# Nanobody substitutions against a DUF6036 domain-containing protein

Target, a DUF6036 domain-containing protein: MIFEQDFTDFVQLLNDHQVKYMVVGAYALSFHGRPRHTGDLDIWIKPDAENAGKMVKVIAEFGFGQLGLAEEDFLRENYVTQLGYPPLRIDILNAISGVDFDEAYNTRLETEIDGLEISFISANDLIRNKRNVGRPKDIGDIEALEKLKKQQGDEPTQRKRGLRR

Starting nanobody, numbered sequentially along the chain: QVQLQESGGGLVQAGGSLRLSCAASGSTISRKPVGWYRQAPGKEREQVAGISLLDRTRYADSVKGRFTISRDNDTVYLQMNSLKPEDTAVYYCAASFGGFFSDDSSYAYWGQGTQVTVSS

A model of the two together, with the target as the first chain:
Amino acid sequence: MIFEQDFTDFVQLLNDHQVKYMVVGAYALSFHGRPRHTGDLDIWIKPDAENAGKMVKVIAEFGFGQLGLAEEDFLRENYVTQLGYPPLRIDILNAISGVDFDEAYNTRLETEIDGLEISFISANDLIRNKRNVGRPKDIGDIEALEKLKKQQGDEPTQRKRGLRR
Amino acid sequence: QVQLQESGGGLVQAGGSLRLSCAASGSTISRKPVGWYRQAPGKEREQVAGISLLDRTRYADSVKGRFTISRDNDTVYLQMNSLKPEDTAVYYCAASFGGFFSDDSSYAYWGQGTQVTVSS
Repeated sequence: MIFEQDFTDFVQLLNDHQVKYMVVGAYALSFHGRPRHTGDLDIWIKPDAENAGKMVKVIAEFGFGQLGLAEEDFLRENYVTQLGYPPLRIDILNAISGVDFDEAYNTRLETEIDGLEISFISANDLIRNKRNVGRPKDIGDIEALEKLKKQQGDEPTQRKRGLRR
Repeated sequence: QVQLQESGGGLVQAGGSLRLSCAASGSTISRKPVGWYRQAPGKEREQVAGISLLDRTRYADSVKGRFTISRDNDTVYLQMNSLKPEDTAVYYCAASFGGFFSDDSSYAYWGQGTQVTVSS
């Protein structure tokens, strides 16, 4: 999987502040074995008061404190916060369709890429999200993800500690 | 307000080494992304190395293993070893306001440049 180095500090800051999050969208597709080129990093966060306070700190430390974002920007359902310039963008999502944060968080995949700890939405929850959205590209993504799951067998007991990858 | 100044350029024989420095005046770059760029006559400017706000580094393929970017508080260095004639260019340092560091549009401040000439 190719992960843009421009996003590495942002994810590290999320980890340093212990933000509850999952990577979703195109990078999650790529992680699960369906290549997708993207300049966008999609981060799904838990929209509660504790996480919102941490997000304000992360945004400021990442160099965007002058935007004046406040905790309520990370609490309102269906709000999206966008950081960056073309061709690179970080989308911070307070909700995604068809999936509950706490349920998805309990089944998230934790991995290490080039020394960076990253949390990803599970293949099953990514499929559920895409079924709920239902766009033509999402249908193709669902088919690819289901095929890849069969090639890998049952949802593998992936090495979540990073010792073996 | 950040003003950047490069130093350390010059003439060197192929196989030699130079160390470039980038320093800020009037402010700090200690927690800012910094990139080293070069431009040869008639060519587009290219990033040769970058250092992120958390000190993660990246390099162009053409310089990997030969160039090293580093930071000591408000000074960013580019150590250039095993220099080749194709490394001849004006070298610029640049600093960003945000956390992105790989794209030219992310950089708000640019130094005036320092000439590096590698003779064969």

All structures and changes in binding described here are computational predictions, and none has been checked by experiment.

1. The first mutant combines Arg58Lys in CDR2 with Phe97Arg in CDR3. In the starting design, which serves as the template, Arg58 grazes target Gln5 and Asp6, and Phe97 grazes target Gly63. Predicted binding is much weaker, and the template is retained. The mutant has no reliable modelled position on the target. Such slight contacts do not explain the loss, and it cannot be assigned to either substitution.

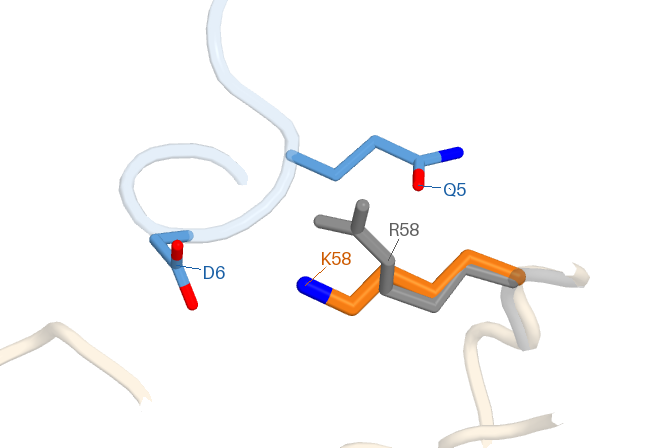
Arg58Lys overlaid on the template pose near target Gln5 and Asp6, with the old side chain gray, the new one orange and target residues blue. The close-ups each come from a single predicted structure, whose polar contacts are dashed; the text goes by what most predictions agree on, which may be fewer bonds.

2. Phe100Leu alters a CDR3 residue that rests against target Asp6, Phe7, Phe62, Phe64, Leu83, Gly84, Leu88 and Ile90. The mutant scores far below the template and is discarded. Its placement on the target is uncertain. Leucine is also hydrophobic, but it probably lacks the reach and flat aromatic face needed to fill this largely nonpolar pocket.

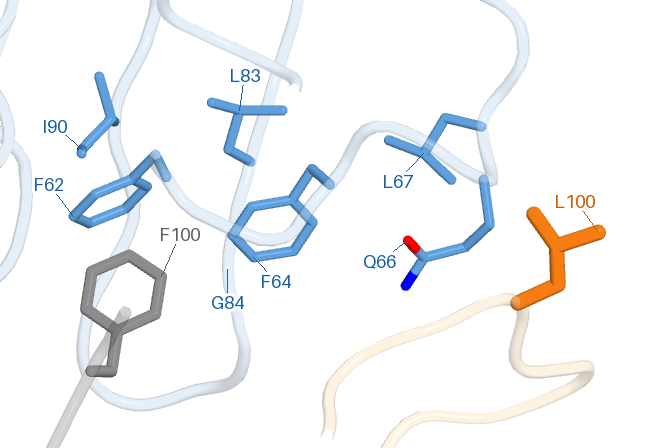
Phe100Leu overlaid on the template pose, with target Phe62, Phe64, Leu83 and Ile90.

3. Gly99Ile adds a side chain in CDR3 where the nanobody backbone hydrogen-bonds to the backbone of target Phe62. The result is a much poorer predicted binder with no well-defined complex, so Gly99 stays. A branched side chain may prevent the close approach of the main chains, or disfavor a loop conformation that glycine adopts easily.

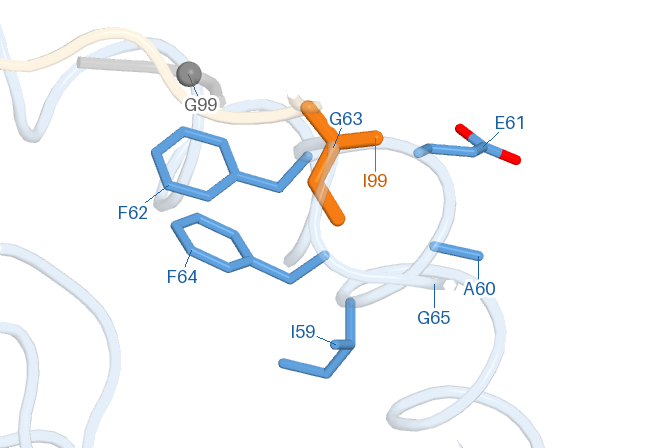
Gly99Ile overlaid on the template pose, with target Glu61, Phe62, Gly63 and Phe64.

4. Arg56Gly removes a CDR2 side chain that lies along a target helix, contacting Thr8, forming a salt bridge with Asp9 and hydrogen-bonding to Gln12. Predicted binding is far weaker, and the substitution is dropped. No dependable binding mode emerges. The likely cost is the loss of a positive partner for target Asp9, although glycine could also loosen the loop.

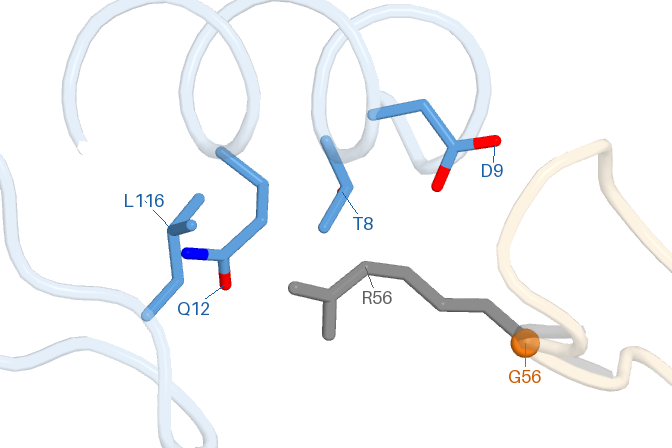
Arg56Gly overlaid on the template pose, with target Thr8, Asp9 and Gln12.

5. Phe101Ala and Ser105Arg are introduced together in CDR3. Phe101 sits against target Gln5 and Asp6 and makes a backbone hydrogen bond to Asp6, while Ser105 only brushes target Pro86. This mutant scores far below the template, cannot be placed with confidence and is set aside. Removing the ring plausibly sacrifices packing on the helix, but the bulky, charged Arg105 may also contribute.

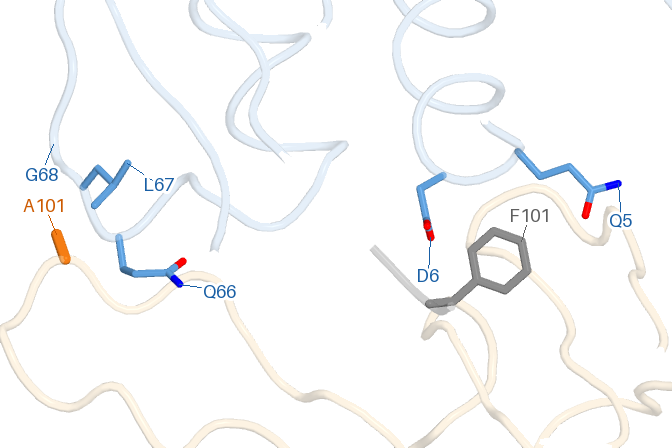
Phe101Ala overlaid on the template pose, with target Gln5 and Asp6.

6. Leu53Arg changes a CDR2 residue that contacts target Asp9 and Phe62 and hydrogen-bonds to Asp9 through its backbone. Predicted binding is much weaker, and Leu53 is kept. The modelled complex is unreliable. Although an acidic target residue is close by, this position seems better served by a compact nonpolar group against Phe62 than by a long, charged one.

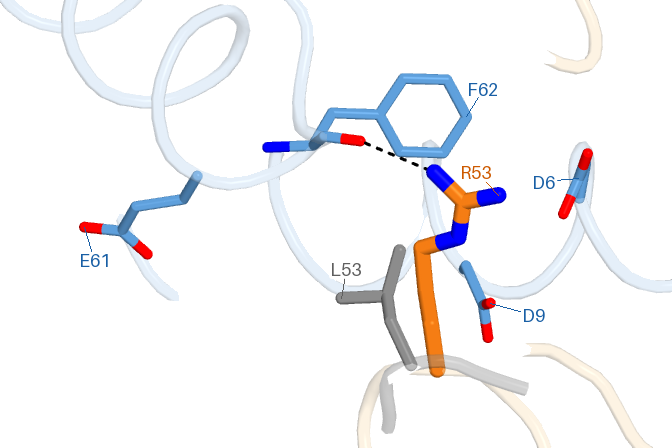
Leu53Arg, with target Asp6, Asp9, Glu61 and Phe62.

7. Gly99Tyr places an aromatic ring at the nanobody's backbone hydrogen bond with target Phe62. It makes a far poorer predicted binder, leaving the template unchanged. No convincing complex is obtained. Isoleucine and tyrosine differ greatly in shape yet fare alike, which suggests that the position has little room for a side chain or depends on glycine's backbone freedom.

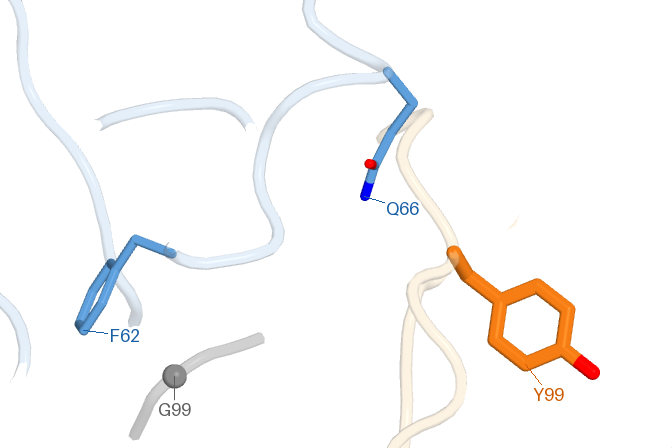
Gly99Tyr overlaid on the template pose, with target Phe62 and Gln66.

8. Gly98Asn modifies the preceding CDR3 residue, which makes only glancing contact with target Phe62, Gly63 and Phe64. Predicted binding is much stronger, and the mutant becomes the template. Asn98 now rests against target Phe64, while nanobody Asp103 loses its contact with target Pro87. The small side chain probably fills space that glycine leaves empty, and it may also steady the loop.

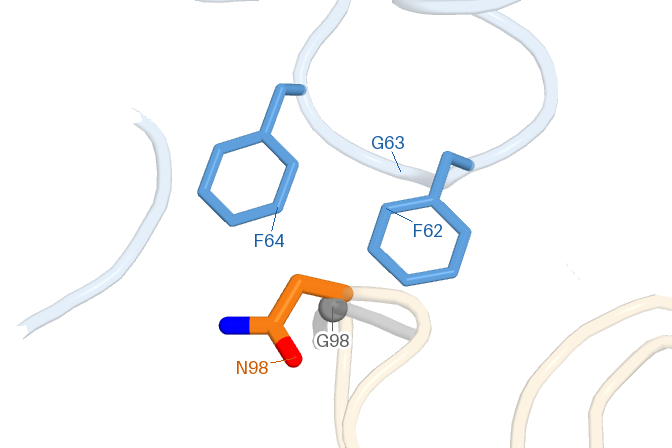
Gly98Asn, with target Phe62, Gly63 and Phe64.

9. Ser105Gly shortens a CDR3 residue that, in the new template, lightly touches target Tyr85. The mutant scores far below that template and is not kept. Its position on the target is unresolved. The contacts offer little explanation, though glycine might make CDR3 too flexible to hold its binding shape.

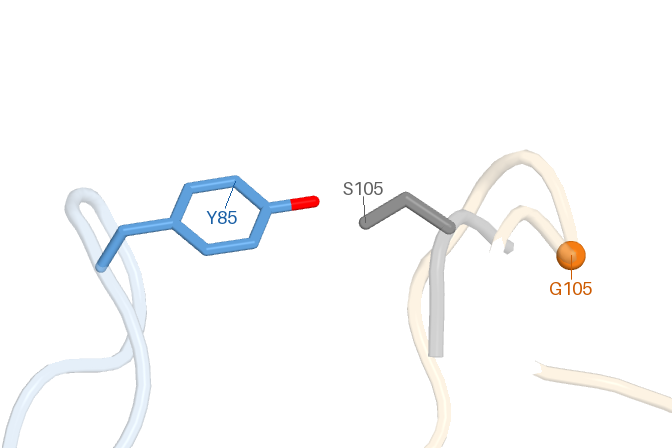
Ser105Gly overlaid on the template pose, with target Tyr85.

10. Asp55Asn in CDR2 is paired with Phe97Pro in CDR3. Asp55 has no consistent target contact, and Phe97 grazes target Gly63. The double mutant is a better predicted binder, and both substitutions pass into the template. Asn55 still has no regular partner, and Pro97 still only skims Gly63. Elsewhere, nanobody Asp103 regains target Pro87, and Phe100 loses target Phe7. These shifts do not clearly explain the gain. Removing a negative charge near an acidic target surface could help, as could stiffening CDR3, but the two effects are not separated.

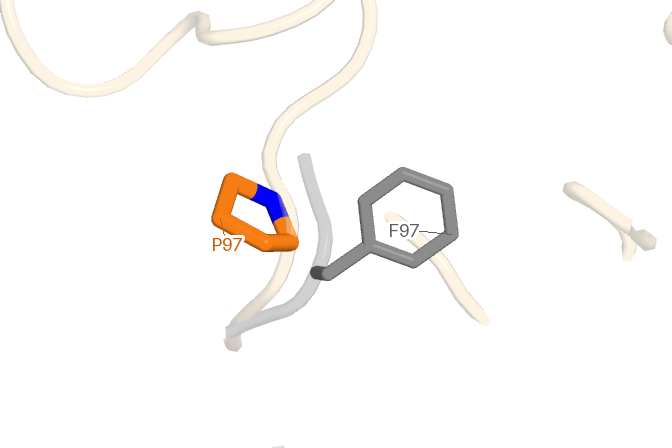
Phe97Pro, with no target residue close enough to be drawn.

11. Leu54Phe in CDR2 is combined with Phe101Leu in CDR3. Leu54 lies against target Asp9, Gln12 and Leu13, with a backbone hydrogen bond to Asp9, and Phe101 covers target Gln5 and Asp6. Predicted binding is far weaker, and neither substitution is carried forward. The complex is poorly defined. Crowding at position 54, reduced packing at position 101, or both could be responsible.

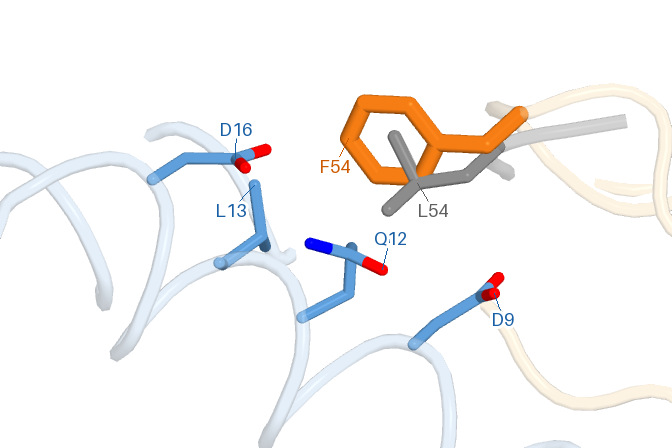
Leu54Phe overlaid on the template pose, with target Asp9, Gln12 and Leu13.

12. Thr57Asn in CDR2 is tested with Phe100Leu in CDR3. The Thr57 backbone hydrogen-bonds to target Gln5, and Phe100 occupies the pocket around target Phe62, Phe64, Leu83 and Ile90. The pair scores far below the template, yields no trustworthy complex and is discarded. Phe100Leu alone caused a large predicted loss in mutant 2 and may suffice here, leaving the effect of Thr57Asn unknown.

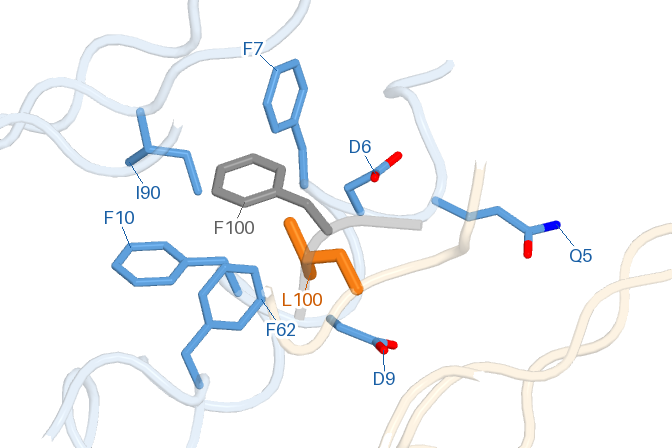
Phe100Leu overlaid on the template pose, with target Asp6, Phe7, Phe62 and Ile90.

13. Phe101His exchanges the CDR3 ring lying against target Gln5 and Asp6 for an imidazole. This mutant is a much poorer predicted binder, so the template stands. Its binding mode cannot be established. Histidine is smaller and more polar than phenylalanine, so aromatic character alone appears insufficient, and a broad nonpolar face may be what matters.

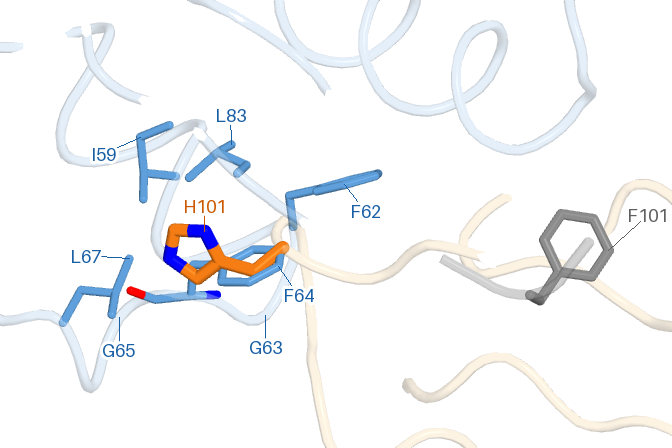
Phe101His overlaid on the template pose, with target Phe62, Gly63, Phe64 and Leu67.

14. Phe101Trp puts an indole at the same position, where phenylalanine contacts target Gln5 and Asp6 and its backbone bonds to Asp6. Predicted binding is stronger, and the mutant is adopted as the template. Trp101 preserves those interactions and adds a hydrogen bond to the backbone of target Gln5. Indole offers both a wide face and an NH donor, which probably explains the gain. Histidine can also donate a hydrogen bond, so ring size seems important too.

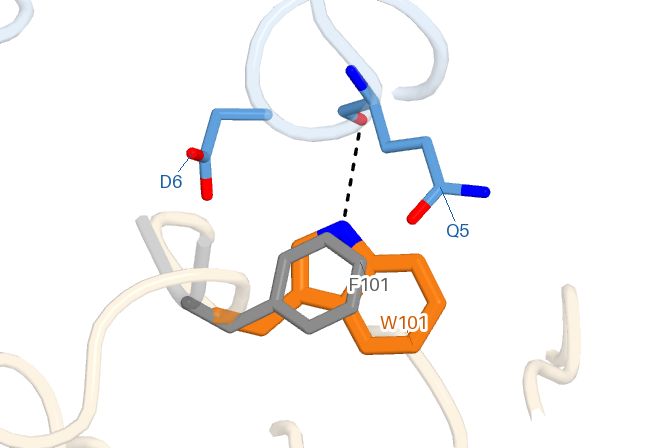
Phe101Trp, with target Gln5 and Asp6.

15. Asn98Pro replaces the CDR3 residue that now rests on target Gly63 and Phe64. The mutant scores far below the template, and Asn98 is retained. No reliable placement is found. Proline removes the amide side chain and restricts the backbone directly after Pro97, which may pull nanobody Gly99 and Phe100 away from their partners.

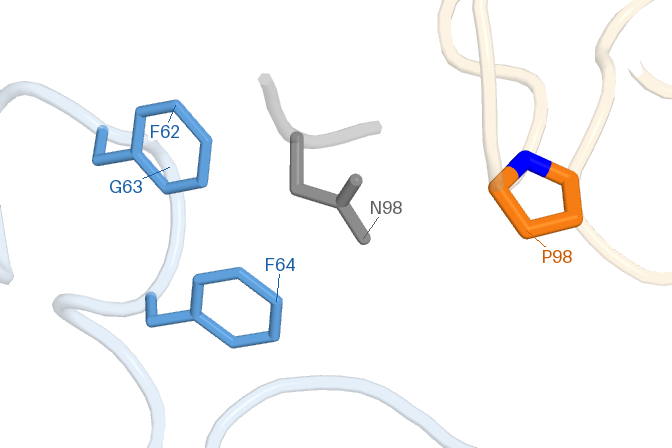
Asn98Pro overlaid on the template pose, with target Phe62, Gly63 and Phe64.

16. Leu54Phe is introduced alone, at the CDR2 position that contacts target Asp9, Gln12 and Leu13. Predicted binding is much weaker, and the template is unchanged. The modelled complex is again uncertain. This substitution is damaging by itself and could account for mutant 11. The rigid ring is probably too large for this spot on the helix and may disturb the backbone hydrogen bond to target Asp9.

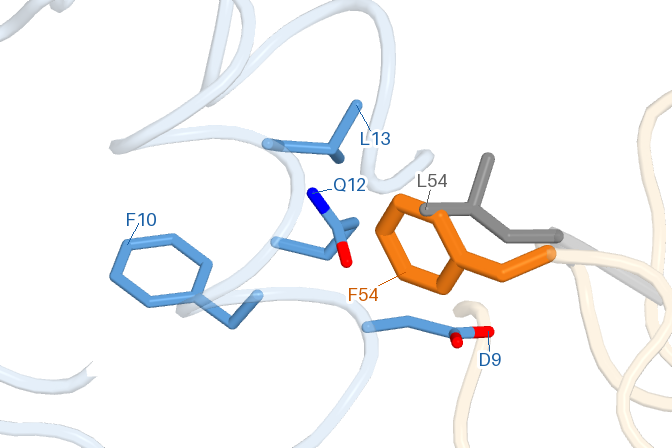
Leu54Phe overlaid on the template pose, with target Asp9, Phe10, Gln12 and Leu13.

17. Phe100Ile puts a β-branched CDR3 side chain in place of the ring that contacts target Asp6, Phe62, Phe64, Leu83, Gly84, Leu88 and Ile90. The outcome is a far poorer predicted binder with no settled position on the target, and Phe100 stays. Together with the leucine result, this suggests that the pocket needs the size and flatness of an aromatic ring as well as hydrophobicity.

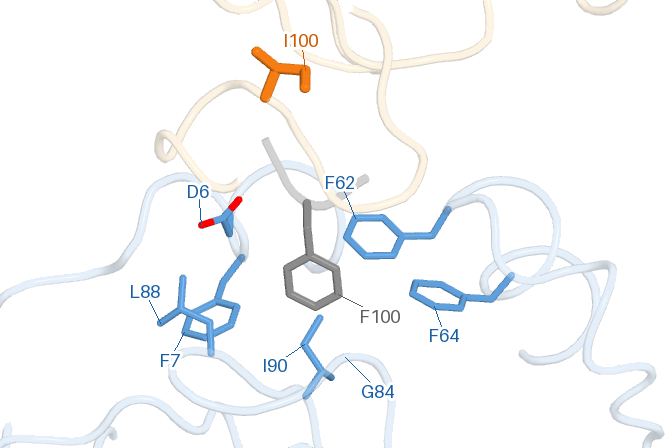
Phe100Ile overlaid on the template pose, with target Phe62, Phe64, Leu88 and Ile90.

The best design is mutant 14, which carries Asp55Asn, Phe97Pro, Gly98Asn and Phe101Trp. Its predicted binding is much stronger than that of the starting nanobody, and its interface is modelled with confidence.

Final sequence: QVQLQESGGGLVQAGGSLRLSCAASGSTISRKPVGWYRQAPGKEREQVAGISLLNRTRYADSVKGRFTISRDNDTVYLQMNSLKPEDTAVYYCAASPNGFWSDDSSYAYWGQGTQVTVSS

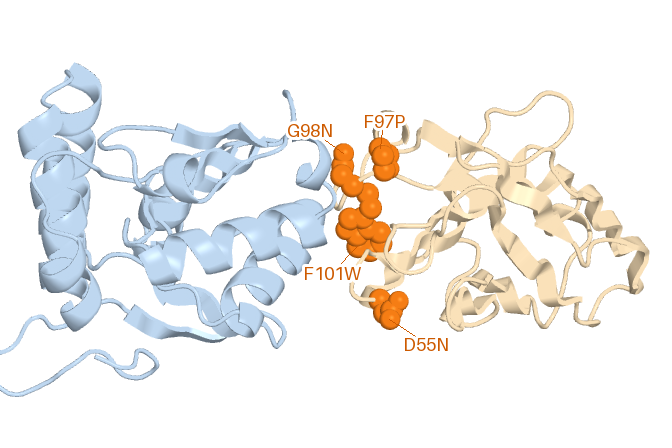
The whole final complex, with the target pale blue, the nanobody pale orange and side chains that differ from the start shown as orange spheres.

The predictions favor a binder that engages both the target's N-terminal helix and the neighboring hydrophobic pocket. In CDR3, Phe100 fills the pocket formed by target Phe62, Phe64, Leu83, Leu88 and Ile90. Gly99 allows backbone pairing with target Phe62, and the small Asn98 side chain rests on target Gly63 and Phe64. Position 101 favors a large ring, with tryptophan the best of those tried, against target Gln5 and Asp6. Nanobody Ser102 adds hydrogen bonds to the same aspartate.

In CDR2, the interface centers on target Asp9, which receives hydrogen bonds from Ser52 and the backbones of Leu53 and Leu54, and a salt bridge from Arg56. Medium-sized aliphatic side chains suit positions 53 and 54, and Arg58 hydrogen-bonds to target Gln5. Asn55 and Pro97 are favored as a pair despite having little direct contact.

The predictions argue against aliphatic replacements at nanobody position 100, bulky side chains at 99, proline at 98, histidine at 101, arginine at 53, phenylalanine at 54 and glycine at 56 or 105. Even positions at the edge of the interface cannot be assumed free to vary.